# An antibody Fv against a Capnocytophaga ribbon-helix-helix antitoxin

Target sequence: MKKIRIVYELKKQIAKEMSVTTQTVEMALAYVYNSEVQQNIRQRAKELLQQEADKVQVDLKTNSNN

Starting Fv: VH: QVQLVQSGAEVKKPGSSVKVSCKASGGTFGSAQISWVRQAPGQGLEWMGWIIPAAGSTNYAQKFQGRVIITADESSNTAYMELNSLKSEDTAVYYCAKISMKYVDTPGGTTLVLSSIWGQGTMVTVSS VL: DIVLTQTPLSLPVSLGDQASISCRSSQSLLYGVGNNYLHWYLQKPGQSPKLLIYKASNRASGVPDRFSGSGSGTDFTLKISRVEAEDLGVYFCSQFYFFGSETFGAGTKLELK

Predicted structure:
Amino acid sequence: MKKIRIVYELKKQIAKEMSVTTQTVEMALAYVYNSEVQQNIRQRAKELLQQEADKVQVDLKTNSNN
Amino acid sequence: QVQLVQSGAEVKKPGSSVKVSCKASGGTFGSAQISWVRQAPGQGLEWMGWIIPAAGSTNYAQKFQGRVIITADESSNTAYMELNSLKSEDTAVYYCAKISMKYVDTPGGTTLVLSSIWGQGTMVTVSS
Amino acid sequence: DIVLTQTPLSLPVSLGDQASISCRSSQSLLYGVGNNYLHWYLQKPGQSPKLLIYKASNRASGVPDRFSGSGSGTDFTLKISRVEAEDLGVYFCSQFYFFGSETFGAGTKLELK
């Protein structure tokens, strides 16, 4: 079953940004519907996941002060 | 009938900073996006960045990354744009714009309805 | 970065003329099925910009039906069926996809001959 996995805090952020319920976000992340709002939710999730990935430092010194 | 009221004109020296305010009157920001756009004399519109105050999300134009700070105070319905290290090329009218994006159910499905409201503009003059 | 190219940069007209303004995007602005995130603004002399058309063809609230937008993908057109004095000013196309950056075209000045 196709599903976008993202932490609850980011699901909540998407819901606030788009003025939708967290249930609507969950349905979009599970590919239940494919309306404009659902596609926009998935696009935002992709962007937030990319931002999280960009924060990852892959070496033996993983501490980062930002 | 929400209106955006911006702070008054400013004259600045090169190297200094300016902070322009944008206050919602007659309503709130809600979950809207507040964009900042500038216009140099006789020139077109140049996007600087936006903030979504309800979520605390920001996005900055690459040209201004590192020089611009966009913030908001939801309790006062005011957004701010601070531009640092001013140069004469930064002389412009600075606008804030409230962009409202709402999903509306129709017989053809859920679609995005967009509206925007602009502030009156703030002239910032940078001269030595 | 997405570049929006407007033509013409200056459009002299007589009142009552039909006017047509083009905006070309360096990248497709079509998202999903039928959603083109290309918008049109009018800036009248001494005023802030005002939204005319959103998502290529939808008139904003209060915009007269003499304004129409069309196009898809990379090529978009704004038409004014009968130019009135209140329509004079600078027209900007803008791209804005939800949560992304914003870009403006250079503008088209609609002015009297």

The target is a ribbon-helix-helix domain protein, the antitoxin component of a Capnocytophaga toxin-antitoxin system. All structures and binding outcomes here are computed predictions, and none is measured. Binder residues are marked HC (heavy chain) or LC (light chain) and numbered sequentially along each chain. Unmarked residues belong to the target.

The site has two mainly helical patches. Around K16, E17, M18 and the loop residue S19, the target meets CDR-H1, CDR-H2 and aromatic side chains from CDR-H3 and CDR-L3. Along the stretch from E36 to R44, it meets CDR-H3 and the light-chain loops. Each candidate is built on the running best and compared with it.

## The rim of the site and the N40 region

Introduced into the starting design, HC A54S and LC V33S produce no net change in predicted binding. In CDR-H2, the serine only grazes K16, as the alanine does. In CDR-L1, the serine rests against E36 and Q39, where the valine has no stable contact, but this brings no evident benefit. The starting design remains the running best.

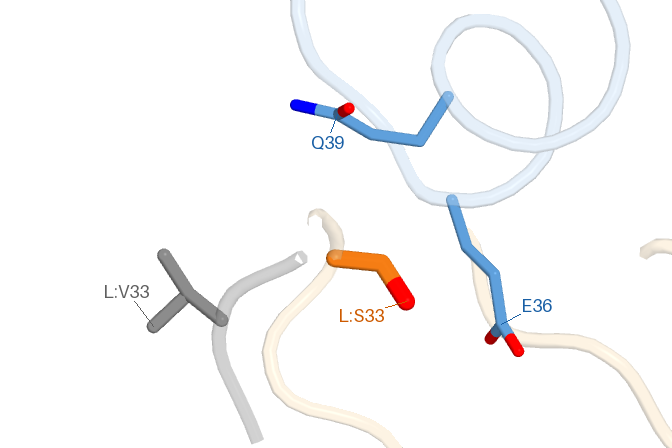
LC V33S near target E36 and Q39, with the old binder laid onto the new pose (old side chain gray, new one orange, target residues blue). Only one of the repeated predictions is pictured each time, with dashes for its possible hydrogen bonds; the text follows the consensus of the predictions, so the two can differ.

The predicted effect of HC S57P, HC Y103F and HC T110S is strongly negative, and no reliable pose emerges. Originally, HC S57 in CDR-H2 hydrogen-bonds to E17, while in CDR-H3, HC Y103 hydrogen-bonds to N40 and HC T110 lies against V37. Proline and phenylalanine each remove a bonding hydroxyl, a plausible cost, though the swaps cannot be judged separately.

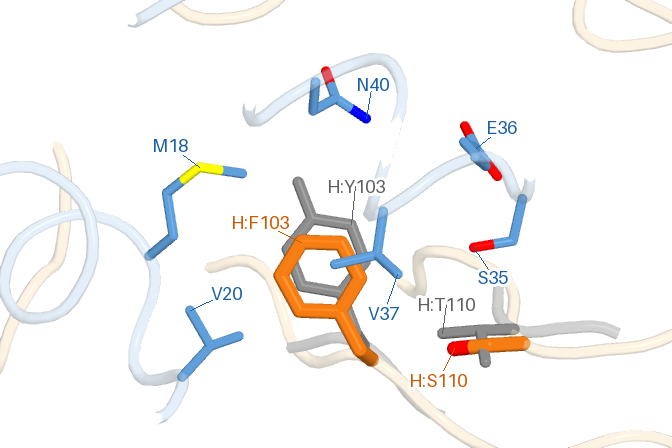
HC Y103F and HC T110S with target M18, V20, S35, E36, V37 and N40.

Together, HC A54S, LC V33S and LC Y97R strengthen predicted binding. The arginine in CDR-L3 keeps the tyrosine's hydrogen bond to N40 and its packing against Q43, and its long, positively charged side chain adds a salt bridge to E47. Since the two serines are neutral without it, the arginine is the likely source of the gain. All three swaps enter the running best.

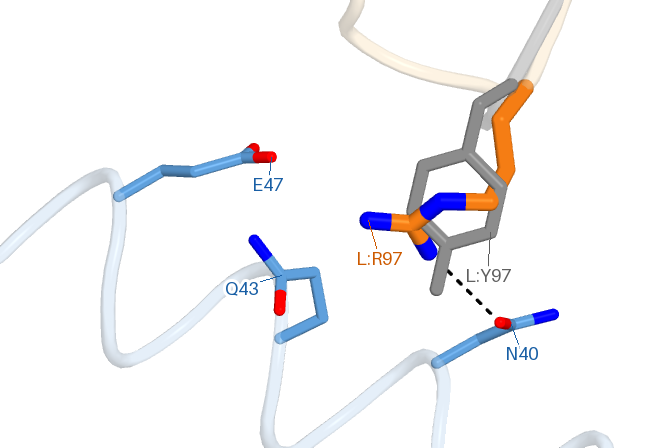
LC Y97R with target N40, Q43 and E47.

For LC S33D with LC F99G, the prediction is greatly reduced binding, with no dependable pose. LC S33 only brushes Q39, but LC F99 in CDR-L3 lies against E17, M18 and R44, linking the patches. Glycine probably leaves a cavity there, and the aspartate may also be unwelcome near the acidic E36.

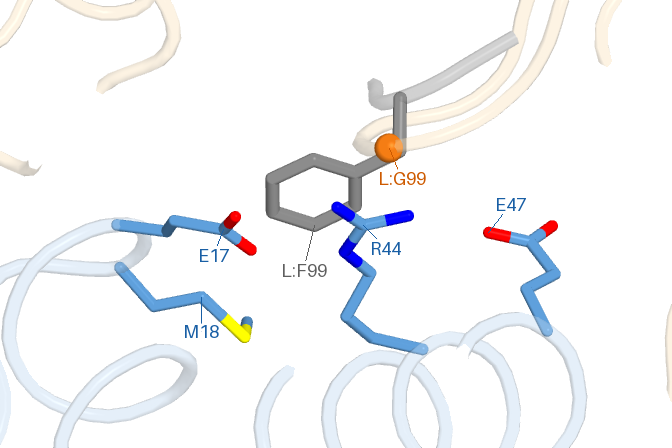
LC F99G with target E17, M18, R44 and E47.

The pairing of LC S33T and LC R97Y destabilizes the modelled complex. The threonine makes only a glancing contact, with N34. The restored tyrosine still hydrogen-bonds to N40 and touches Q43, but cannot form the salt bridge to E47. New packing of LC F98 against N40 does not compensate, which again supports arginine at LC 97.

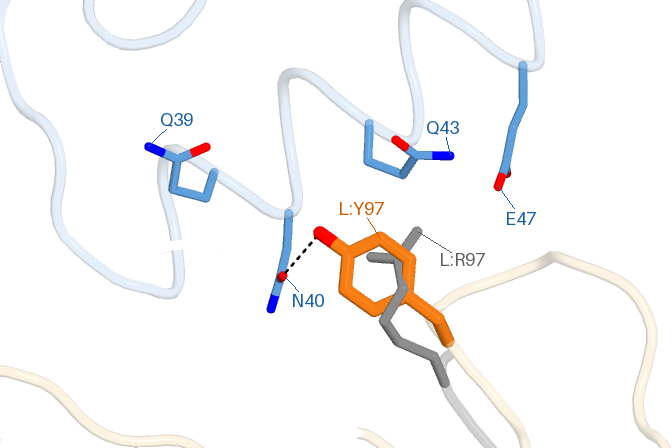
LC R97Y with target Q39, N40, Q43 and E47.

## The heavy-chain loops around E17 and M18

Engineered into the running best, HC S57R and HC M101L loosen predicted binding severely and leave the pose uncertain. In the running best, HC S57 hydrogen-bonds to both Q13 and E17, and HC M101 in CDR-H3 sits against M18. Arginine complements the charge of E17 but may be too long for the serine's place, and branched leucine may fit M18 less well than flexible methionine.

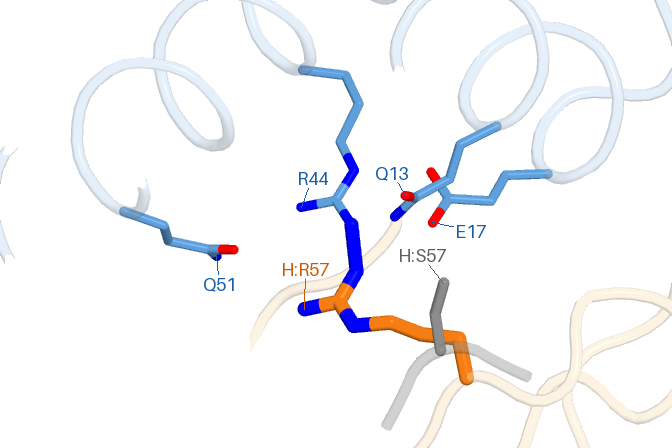
HC S57R with target Q13, E17, R44 and Q51.

HC I52L and HC Y103T produce a loss in predicted binding. The leucine in CDR-H2 lies against E17, as the isoleucine does. The threonine keeps the tyrosine's contact with V37 but no longer reaches M18, and the bond from HC S57 to Q13 also disappears. HC T110 and HC L112 gain contacts around E36, V37 and N40, yet these apparently cannot replace a ring spanning the hydrophobic M18 and V37.

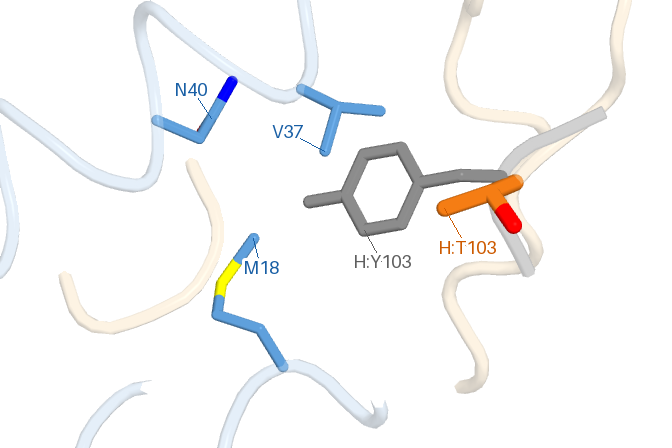
HC Y103T with target M18, V37 and N40.

The computed effect of HC S31R, HC Y103F and HC T110P is negative. In CDR-H1, the arginine settles against S19, which the serine only skims. The phenylalanine preserves packing with M18 and V37, whereas the proline loses the threonine's contact with V37. That loss, the stiffer loop or the missing tyrosine hydroxyl could each contribute.

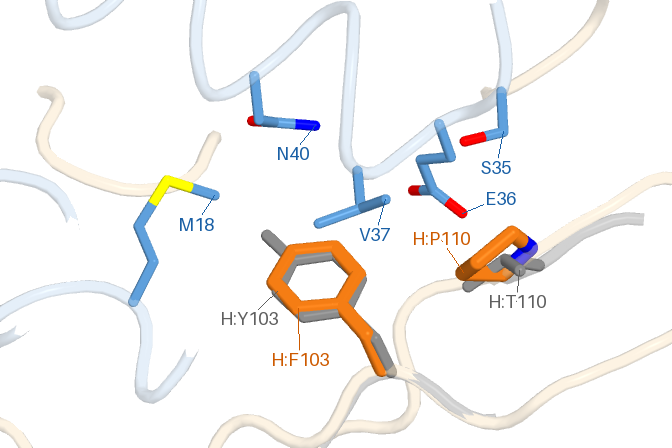
HC Y103F and HC T110P with target M18, S35, E36, V37 and N40.

HC S57K and LC G32Y greatly weaken predicted binding, and the Fv cannot be placed with confidence. Lysine replaces the short hydroxyl side chain that bonds to Q13 and E17, while tyrosine adds bulk to CDR-L1 where glycine just reaches Q39. Either could crowd the interface, and a positive charge near E17 again appears insufficient.

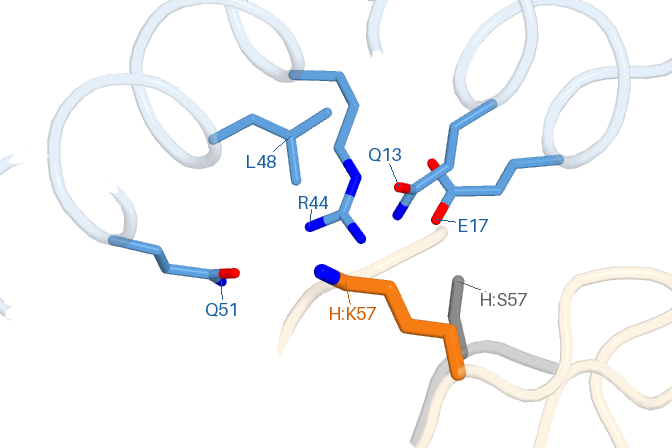
HC S57K with target Q13, E17, R44, L48 and Q51, the variant laid onto the earlier design's pose.

## The polar contacts to E17 and E36

With HC I52H, LC K55N and LC R97K, the prediction is reduced binding and an unresolved pose. Histidine puts a polar ring where isoleucine lies against E17. Asparagine removes the charge with which LC K55, in CDR-L2, forms a salt bridge to E36. Lysine keeps the charge at LC 97 but lacks the broad guanidinium group, and so may not serve both N40 and E47.

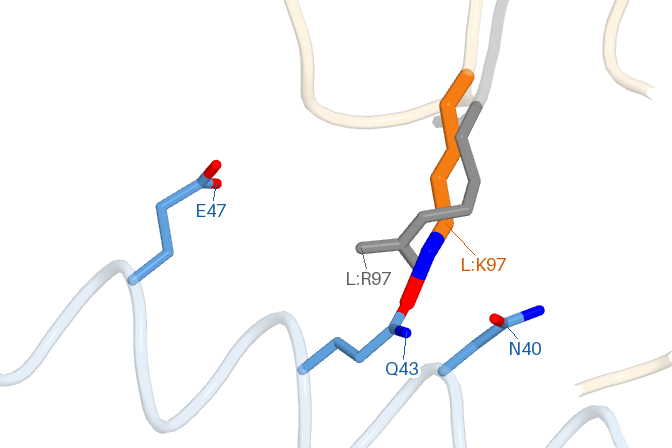
LC R97K with target N40, Q43 and E47.

The combination of HC S57Q, LC K55L and LC R97K markedly destabilizes the predicted complex, again without a trustworthy pose. Leucine cannot pair with the charge of E36, and glutamine, though polar, is longer than the serine that bonds to Q13 and E17. Because LC R97K accompanies both replacements of LC K55, their costs cannot be separated.

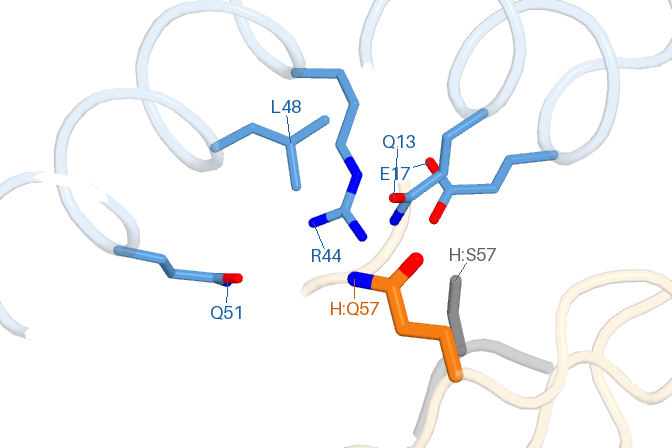
HC S57Q with target Q13, E17, R44, L48 and Q51, the variant laid onto the earlier design's pose.

In CDR-L1, LC S33N, LC N35I and LC Y37D sharply loosen predicted binding, and no convincing pose remains. LC S33 is peripheral, but LC N35 lies against E36, and LC Y37 hydrogen-bonds to E36 and N40. The swaps would surround the glutamate with a nonpolar side chain and a like charge, probably a poor environment for it.

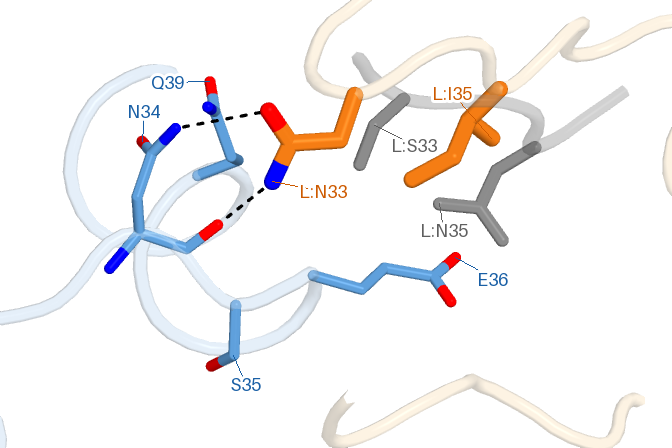
LC S33N and LC N35I with target N34, S35, E36 and Q39.

HC S57T, HC T111S and LC S33T produce no net change in predicted binding. HC T57 keeps the hydrogen bond and packing with E17, though not the bond to Q13. In CDR-H3, HC S111 gives up the threonine's hydrogen bond to E36, and LC T33 still grazes Q39. These small hydroxyl exchanges seem tolerated, but they are not carried forward.

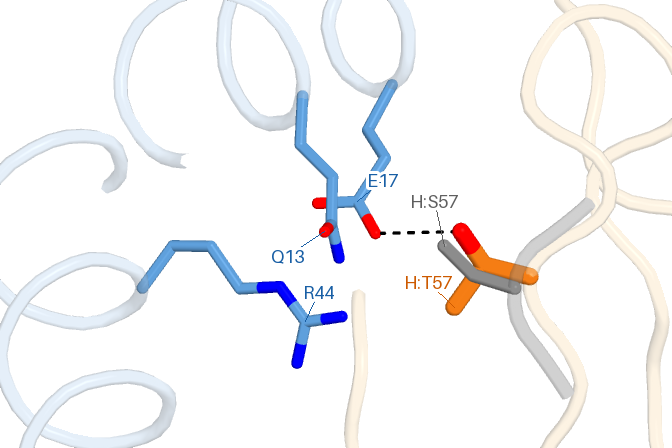
HC S57T with target Q13, E17 and R44.

## The third CDR loops and their neighbors

The predicted effect of LC F96S and LC E102Q is positive. Neither CDR-L3 position holds a stable contact with the target before or after, so contacts do not explain the gain. Less bulk might let the loop settle, or less negative charge might suit a site with several glutamates. Both swaps join the running best.

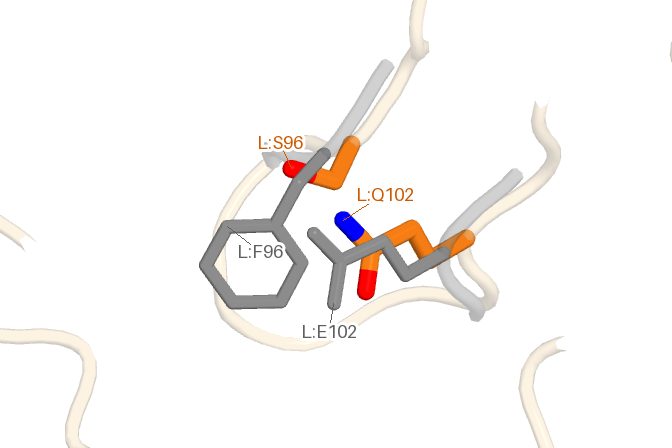
LC F96S and LC E102Q, with no target residue close enough to be drawn.

Within CDR-H3, HC I99L, HC T110S and HC L112I strengthen predicted binding. HC 99 stays clear of the target. HC S110 keeps the contact with V37 and adds a backbone-to-backbone hydrogen bond with E36. HC I112 retains the backbone hydrogen bond to E36 and extends its packing to V37 and N40.

Nearby, HC Y103 trades its bond to N40 for one to the M18 backbone and reaches V20, while HC S54 bonds to the K16 backbone. The loop appears to seat more closely, although no single swap can take the credit. This candidate becomes the running best.

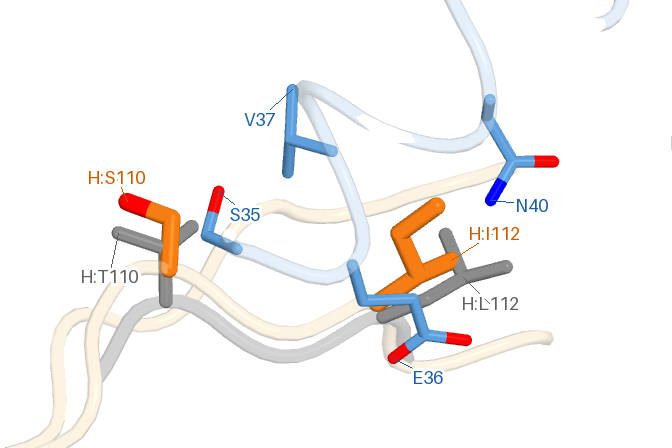
HC T110S and HC L112I with target S35, E36, V37 and N40.

For HC T106G with LC Y37S, the prediction is much weaker binding. HC 106, in CDR-H3, has no lasting target contact in either form, though glycine may loosen the loop. The serine loses the tyrosine's hydrogen bonds to E36 and N40, presumably because its hydroxyl cannot reach them. LC Y31 picks up a bond and packing with E36, without making up the deficit.

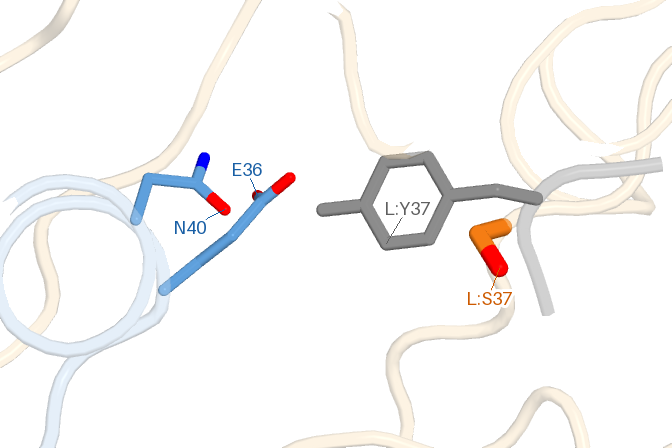
LC Y37S with target E36 and N40.

HC S54G, HC A55G and HC I112W strongly destabilize the modelled complex and leave its pose in doubt. The glycines remove the CDR-H2 side chains that meet K16 and E17, and probably make that loop more mobile. Tryptophan may be too large for the space that isoleucine fills among E36, V37 and N40.

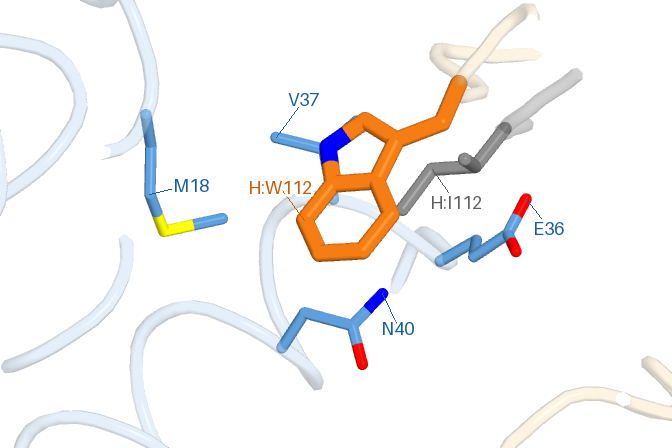
HC I112W with target M18, E36, V37 and N40.

Engineered into the running best, HC I112L, LC S33A and LC F98Y loosen predicted binding. The light-chain positions keep their faint contacts with Q39 and E17, respectively. The leucine still holds E36 but withdraws from V37 and N40. HC Y103 returns to N40, losing V20 and the M18 backbone, and HC S54 loses its bond to K16. This undoes much of the earlier rearrangement, suggesting that isoleucine's branching near the backbone helps seat CDR-H3.

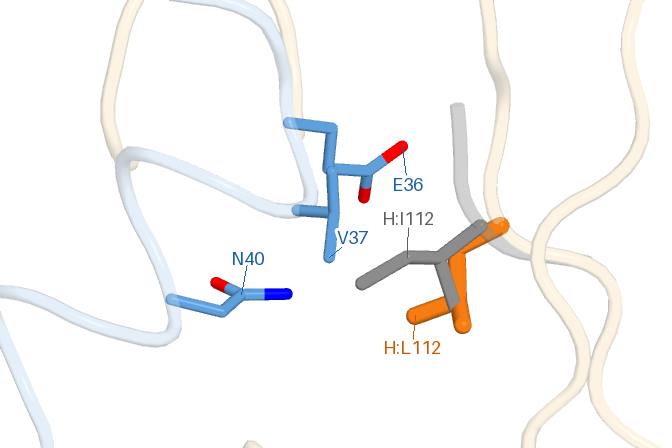
HC I112L with target E36, V37 and N40.

## The resulting interface

The best design overall carries HC A54S, HC I99L, HC T110S, HC L112I, LC V33S, LC F96S, LC Y97R and LC E102Q. Its predicted binding is far better than that of the starting Fv, and its modelled interface is of moderate confidence.

Final Fv: VH: QVQLVQSGAEVKKPGSSVKVSCKASGGTFGSAQISWVRQAPGQGLEWMGWIIPSAGSTNYAQKFQGRVIITADESSNTAYMELNSLKSEDTAVYYCAKLSMKYVDTPGGSTIVLSSIWGQGTMVTVSS VL: DIVLTQTPLSLPVSLGDQASISCRSSQSLLYGSGNNYLHWYLQKPGQSPKLLIYKASNRASGVPDRFSGSGSGTDFTLKISRVEAEDLGVYFCSQSRFFGSQTFGAGTKLELK

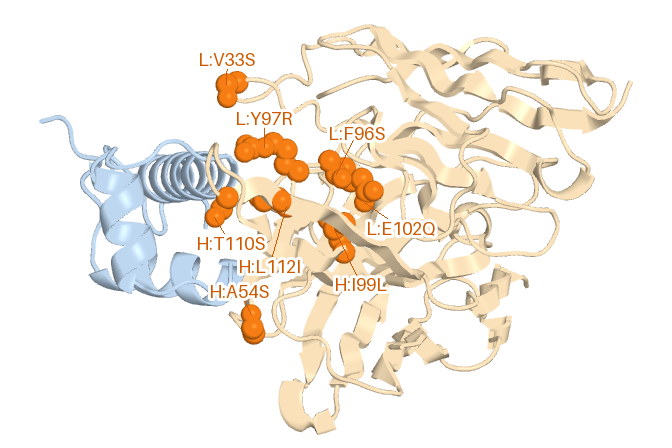
The whole final complex, with the target pale blue, the binder pale orange and the side chains that differ from the start as orange spheres.

Around E36 and N40, the predictions favor a polar network: a positive charge at LC 55, asparagine at LC 35, the long reach of tyrosine at LC 37, and backbone hydrogen bonds from HC S110 and HC I112. Arginine is preferred at LC 97, where it engages N40 and Q43. Its salt bridge to E47 is absent from the final model, so that contact is less certain.

Across M18 and V37, they favor hydrophobic cover from the rings of HC Y103 and LC F99, together with HC M101 and the compact HC I112. Beside K16 and E17, they favor isoleucine at HC 52, small side chains at HC 54 and HC 55, and serine or threonine at HC 57.

Most swaps are tested in groups, so the cautions are inferences. The predictions argue against long side chains or proline at HC 57, tryptophan at HC 112, shrinking the interface aromatics, and removing the positive charge or adding a negative one beside E36.